Side-chain swaps in a minibinder against a PIN domain-containing protein

The target was a PIN domain-containing protein from Actinomycetota.

Target sequence: MSRAILDDHLLRDLLADDVPAELASVLAGYEPATTNLYLYRLSKSVVSARGGALTGGWSTEQLRVLGAKLLTLPDDVEIVPLRTIAHRMAEIAAAHRVSTLGAECVAAAEHLDAPLCVWSGDDGPGIRAAMTDLGRDYRSIAR

Starting binder sequence: NEEEEDDWYAEDFDEIEEKFILEFAIALSDGDEEKALEVFLEAEEYAAKNGKRDLIFRLIWVKLQ

All structures and outcomes were computed rather than measured, with each effect on binding inferred from a model of the complex.

The swap D54→G, in helix 4 of the binder, gave a far poorer predicted binder than the starting design. The aspartate had formed a salt bridge with K44 of the target, and with glycine in its place the binder could not be positioned reliably. Glycine both removes the charge and tends to loosen a helix, so either effect may have contributed. The aspartate was kept.

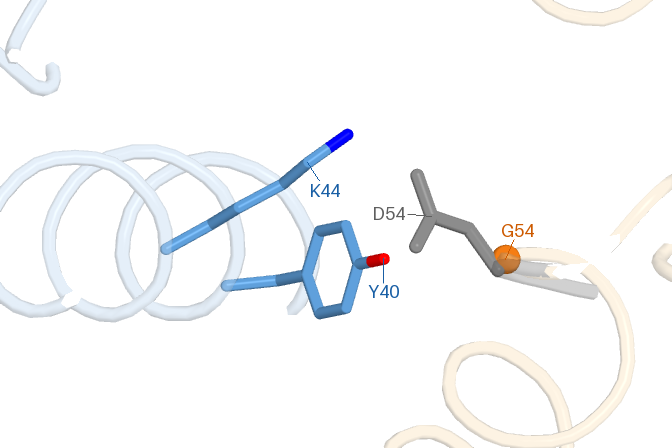
D54→G laid onto the earlier pose near target Y40 and K44, with the old side chain gray, the new residue orange and the target's residues blue. These views use one predicted model apiece and draw its polar contacts as dashes; a bond that most other predictions lack is treated as absent in the text.

R58→F, one turn along the same helix, made a far better predicted binder. The arginine had hydrogen-bonded to target N36 and rested against L37 and Y40, whereas the phenylalanine lay against N36, Y40 and L82. The binder also shifted, so that its F13 reached target L37 and L101 and its D54 gained a hydrogen bond to target Y40. In exchange, binder W61 lost its backbone-mediated hydrogen bonds with target N36 and its contact with Y40. This largely nonpolar patch probably suited an aromatic ring better than a charged group, which is costly to take out of water. The mutant became the best design so far, and F58 was carried forward.

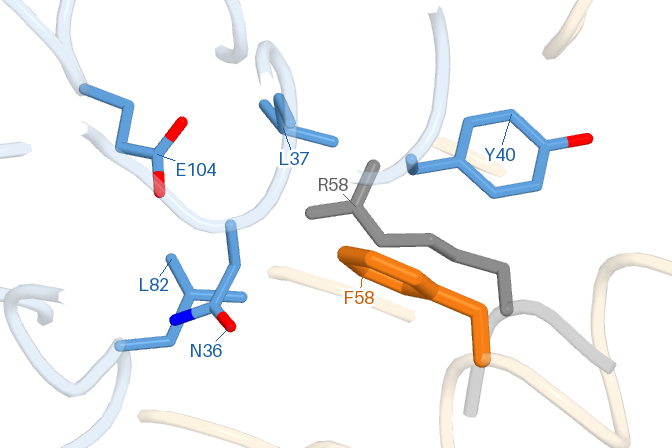
R58→F among target residues N36, L37, Y40, L82 and E104.

With V62→L, also in helix 4, predicted binding was about the same as for the best design so far. Leucine preserved the valine's contact with target L82 and added one with N36, while its backbone formed a hydrogen bond to target R83. There was evidently room for an extra carbon, but the added contacts brought no net benefit, and valine stayed.

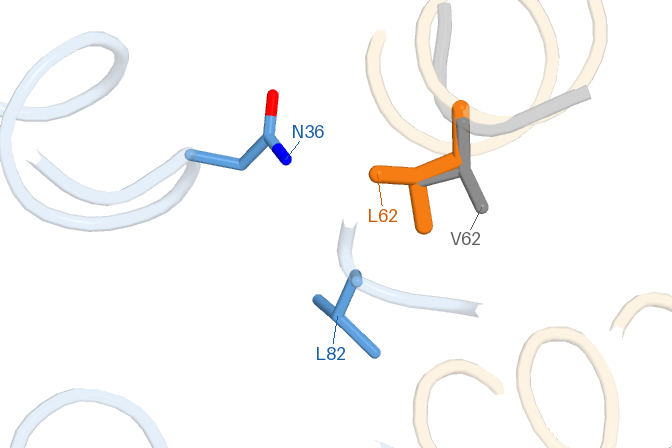
V62→L beside N36 and L82 of the target.

The mutant N1→L was neither a better nor a poorer predicted binder. At the binder's amino terminus, neither asparagine nor leucine made lasting contact with the target, so the added hydrophobic surface presumably had no partner. The swap was not retained.

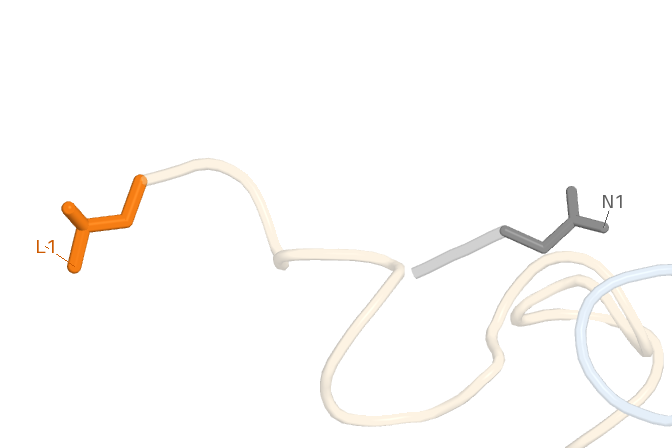
N1→L, with the old binder laid onto the new pose and no target residue near enough to draw.

D12→F, in the loop before binder helix 2, also left predicted binding essentially unchanged. In the best design so far, the aspartate lay against target Y40, and the phenylalanine spread across Y40, R41 and K44. Binder E18 gained hydrogen bonds to the target backbone at T100 and L101, but binder F13 came away from target Y40. These gains may have been offset by that loss and by the removal of a negative charge near two basic residues. D12 remained.

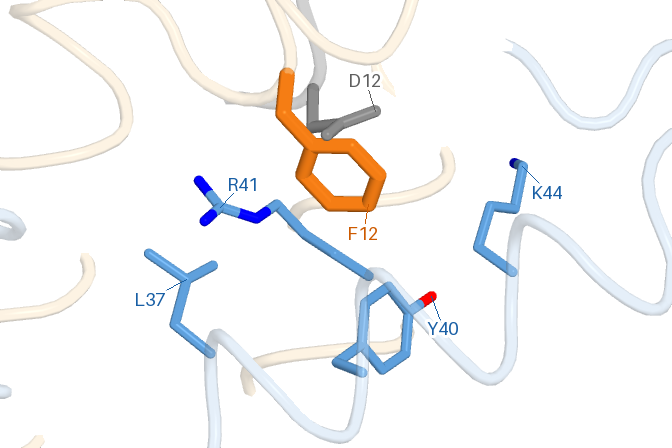
D12→F with target residues L37, Y40, R41 and K44.

A poorer predicted binder came from S29→L in helix 2. The serine had touched target R83 and hydrogen-bonded to its backbone. Leucine contacted target R83 and H87 but had no hydroxyl with which to keep that bond. The binder moved, and although it picked up contacts with target T100 and I79, its F13, E18 and I21 all parted from target L101. The small polar side chain seems to have helped hold the helix in register, and it was kept.

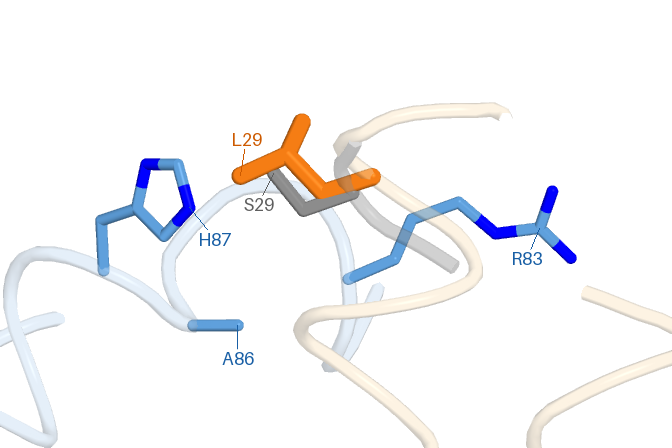
S29→L next to target R83, A86 and H87.

The helix 2 swap I21→Y produced a far poorer predicted binder. Isoleucine had touched only L101 of the target, while tyrosine reached L82, M89 and L101 and hydrogen-bonded to E104. Elsewhere, however, binder F58 lost contact with target L82, and binder Q65 lost its hydrogen bond to target N36. The bulky ring may have made its own contacts by unseating other parts of the binder, which would explain how a residue that looked better connected weakened the modelled complex. Isoleucine stayed.

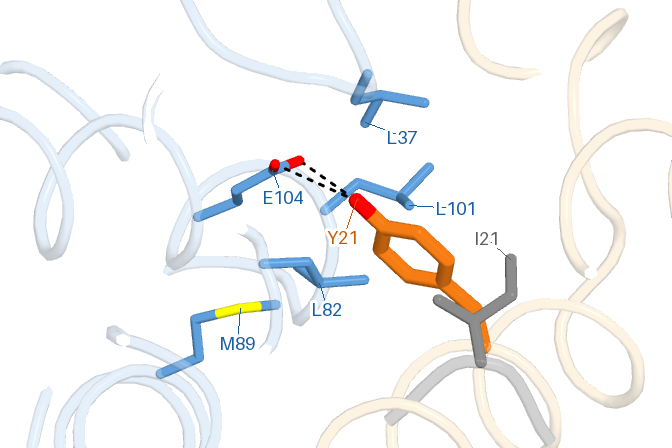
I21→Y among target residues L37, L82, M89, L101 and E104.

F58→W was a far poorer predicted binder than the best design so far. Tryptophan still met target N36 and Y40, but it lay against L37 instead of L82, much as the original arginine had. Binder F13, E18 and I21 again lost their hold on target L101, and new hydrogen bonds to target T100 and R83 did not compensate. Aromatic character alone was therefore not enough, and the double ring was probably too large to sit as phenylalanine did. The swap was dropped.

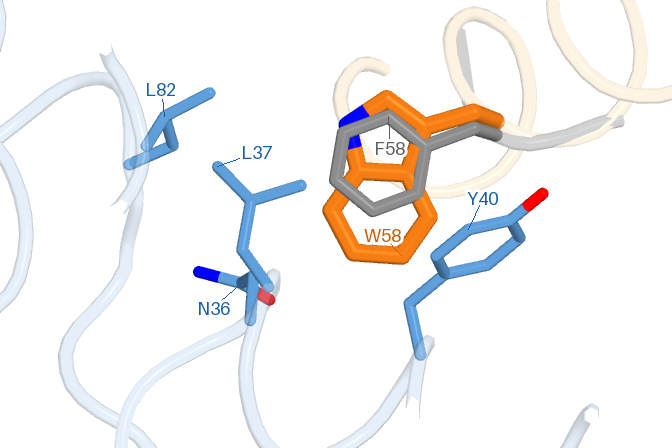
F58→W with N36, L37, Y40 and L82 of the target.

With A25→M, in helix 2, the design became a much poorer predicted binder. The alanine's methyl group had rested on target L82, and methionine extended to M89 as well. Binder L22 lost its own contact with target M89, and binder F58 and Q65 both disengaged from target N36, although new contacts formed with target H87 and K44. A likely reading is that the helix lay too close to the target here to accept a long side chain without displacing its neighbours. Alanine was retained.

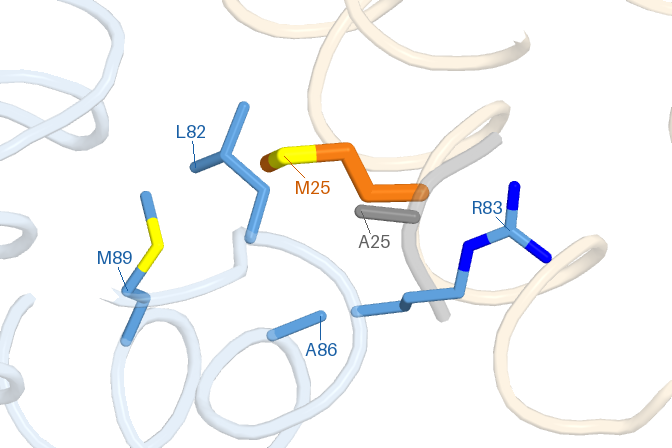
A25→M facing target L82, R83, A86 and M89.

The swap F58→S yielded a far poorer predicted binder. Phenylalanine had bridged target N36, Y40 and L82, whereas the serine mutant had no dependable placement from which to read contacts. Serine was presumably too small and polar to cover the patch. Taken with the results for arginine and tryptophan, this suggested a site selective for both size and nonpolar character, and F58 stayed.

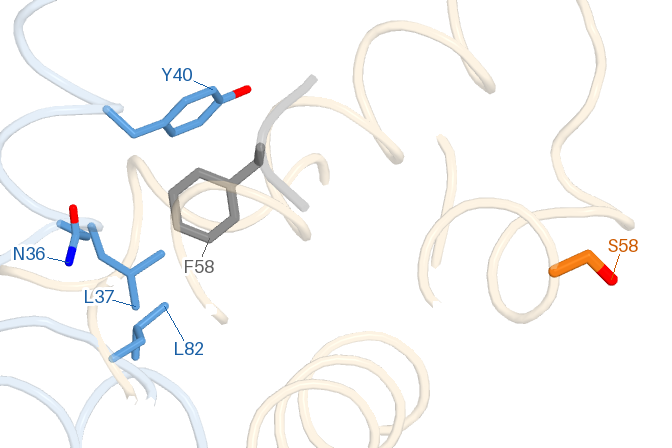
F58→S laid onto the earlier pose, near target N36, L37, Y40 and L82.

Predicted binding hardly changed with E3→S, in the binder's amino-terminal loop. Neither glutamate nor serine engaged the target consistently, so the charge at this position appeared to matter little to recognition. The swap was left out.

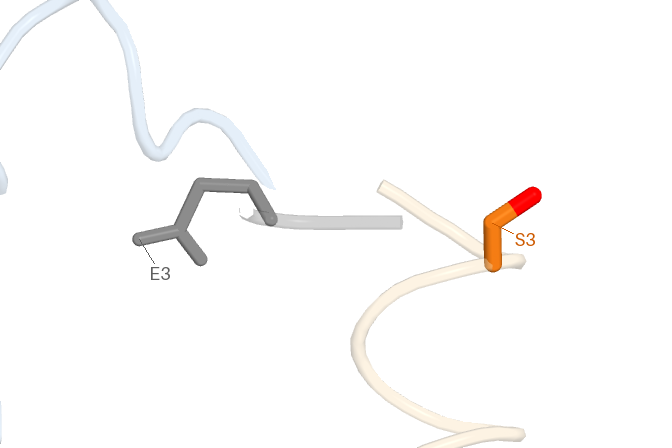
E3→S, with the old binder superposed on the new pose and no target residue close enough to show.

L28→F, in helix 2, made a poorer predicted binder. Leucine had lain against target R83, but phenylalanine only grazed it, and a new contact between binder E18 and target T100 did not make up the difference. Aromatic rings can stack on arginine when the geometry allows. Here the branched aliphatic side chain apparently fitted better than a rigid ring, and leucine was kept.

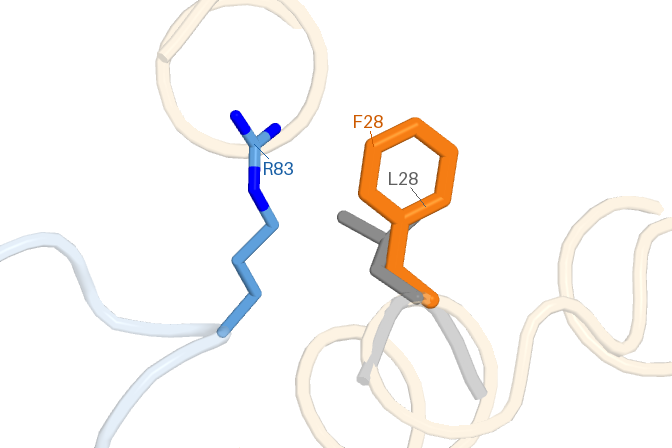
L28→F beside target R83.

The mutant N1→Y was about as good a predicted binder as the best design so far. Like asparagine and leucine at this terminal position, tyrosine found no stable partner on the target, and it was not adopted.

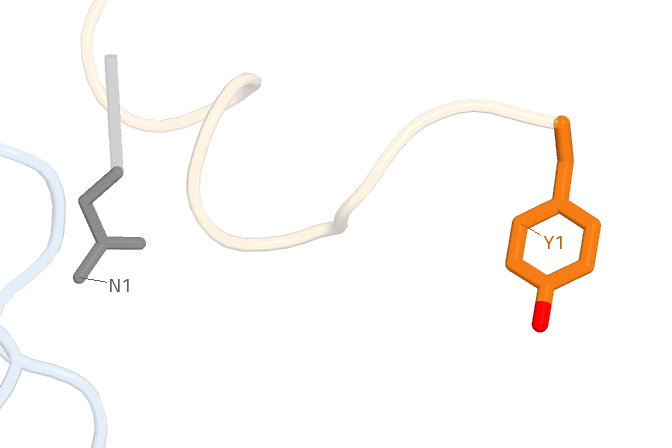
N1→Y, with the old binder laid onto the new pose and no target residue within drawing range.

W61→H, in helix 4, gave a comparable predicted binder. Tryptophan had hydrogen-bonded to target N36 and leaned on L39, and histidine kept the bond while giving up the L39 contact. Both rings carry a nitrogen able to form hydrogen bonds, so the polar link may have been the more useful part of this residue's role, although no mutant removed it to test that. W61 remained.

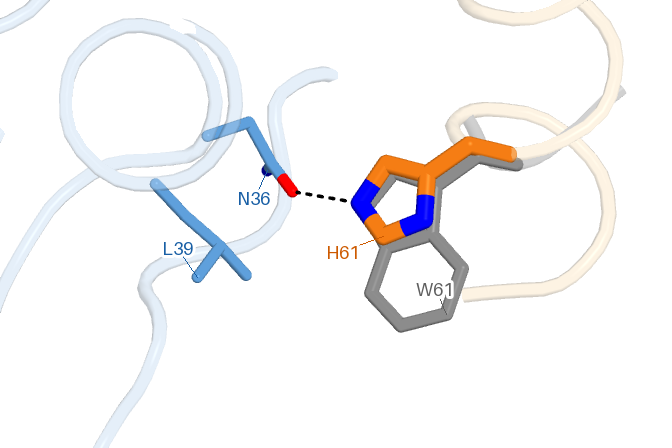
W61→H near target N36 and L39.

The swap V62→I made no appreciable difference to predicted binding. Isoleucine maintained the valine's contact with target L82 and also touched N36, as leucine had. All three branched aliphatic residues thus seemed to serve about equally well at this position, and valine was again retained.

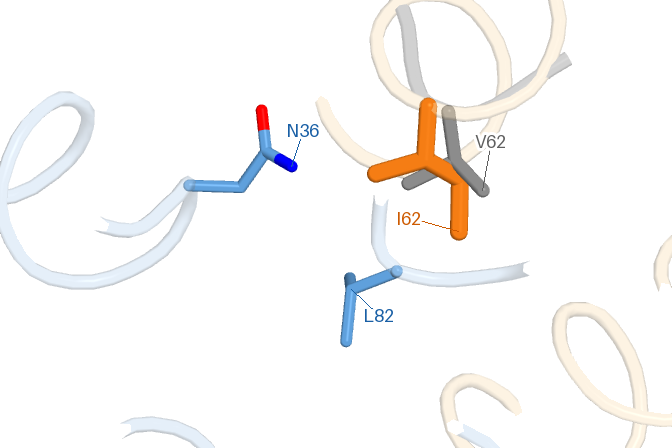
V62→I with target residues N36 and L82.

With Y9→L, in binder helix 1, the design was no better or poorer a predicted binder. The tyrosine had touched target R41 and A53 in the starting design, but it had no persistent contact in the best design so far, and leucine merely brushed R41. There was probably little left to lose at this position. The swap was not kept.

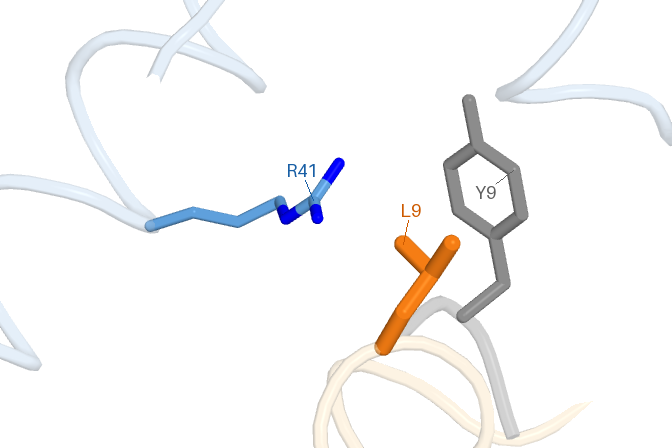
Y9→L near target R41, with the old binder laid onto the new pose.

K63→Y, toward the end of helix 4, gave a better predicted binder. Both residues hydrogen-bonded to target R83 through their backbone, so the contacts did not explain the gain. One possibility is relief of charge repulsion, since the lysine had been close to the positively charged R83 in the starting design. Whether tyrosine offered anything beyond being neutral was not tested. This mutant became the best design so far, carrying both F58 and Y63 forward.

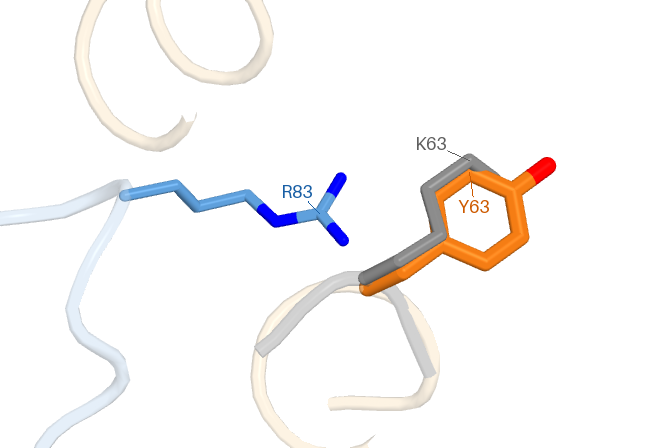
K63→Y next to R83 of the target.

L22→M, in helix 2, was a similar predicted binder to that design. Leucine had contacted target A86, M89, A90 and T100, and methionine exchanged A90 for L101. Binder E18 also gained hydrogen bonds to the target backbone at T100 and L101. Two nonpolar side chains of similar volume apparently filled this site equally well, and leucine stayed.

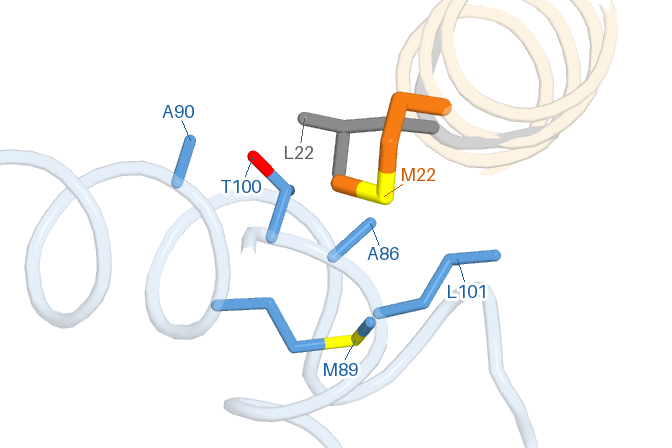
L22→M among target residues A86, M89, A90, T100 and L101.

The best design overall was R58→F/K63→Y, a far better predicted binder than the starting design, with a confidently modelled interface.

Final binder sequence: NEEEEDDWYAEDFDEIEEKFILEFAIALSDGDEEKALEVFLEAEEYAAKNGKRDLIFFLIWVYLQ

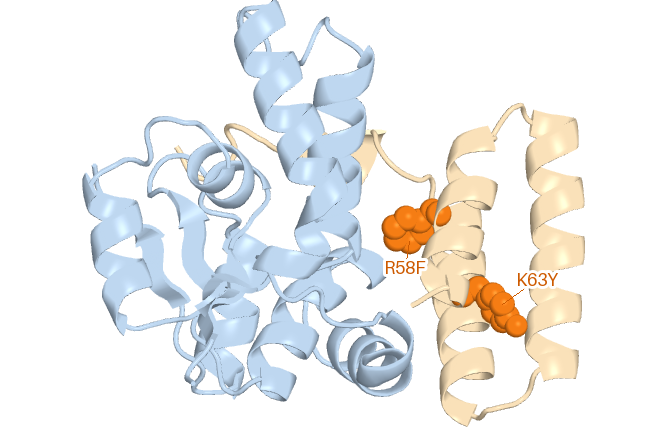
The whole final complex, with the target pale blue, the binder pale orange and the side chains from R58→F/K63→Y as orange spheres.

The predictions favored a binder that met this target mainly through helices 2 and 4, with nonpolar side chains of closely matched size. The clearest preference was for phenylalanine at binder position 58, against target N36 and Y40, where charged, larger and smaller alternatives all fared far worse. Along helix 2, they favored isoleucine at 21 against target L101, a small residue at 25 against target L82, and leucine at 28 against target R83. There was more latitude at binder position 22, which took leucine or methionine, at 61, which took tryptophan or histidine, and at 62, which took valine, leucine or isoleucine.

Around that core, the models preferred aspartate at binder position 54 to pair with target K44, serine at 29 to bond with the backbone of target R83, and tyrosine over lysine at 63, near the same arginine. The swaps tried at binder positions 1, 3, 9 and 12 offered no advantage. The changes to avoid, on these predictions, were glycine at 54 and added bulk at 21, 25, 28, 29 or 58, where a larger side chain often made new contacts of its own at the expense of others across the interface.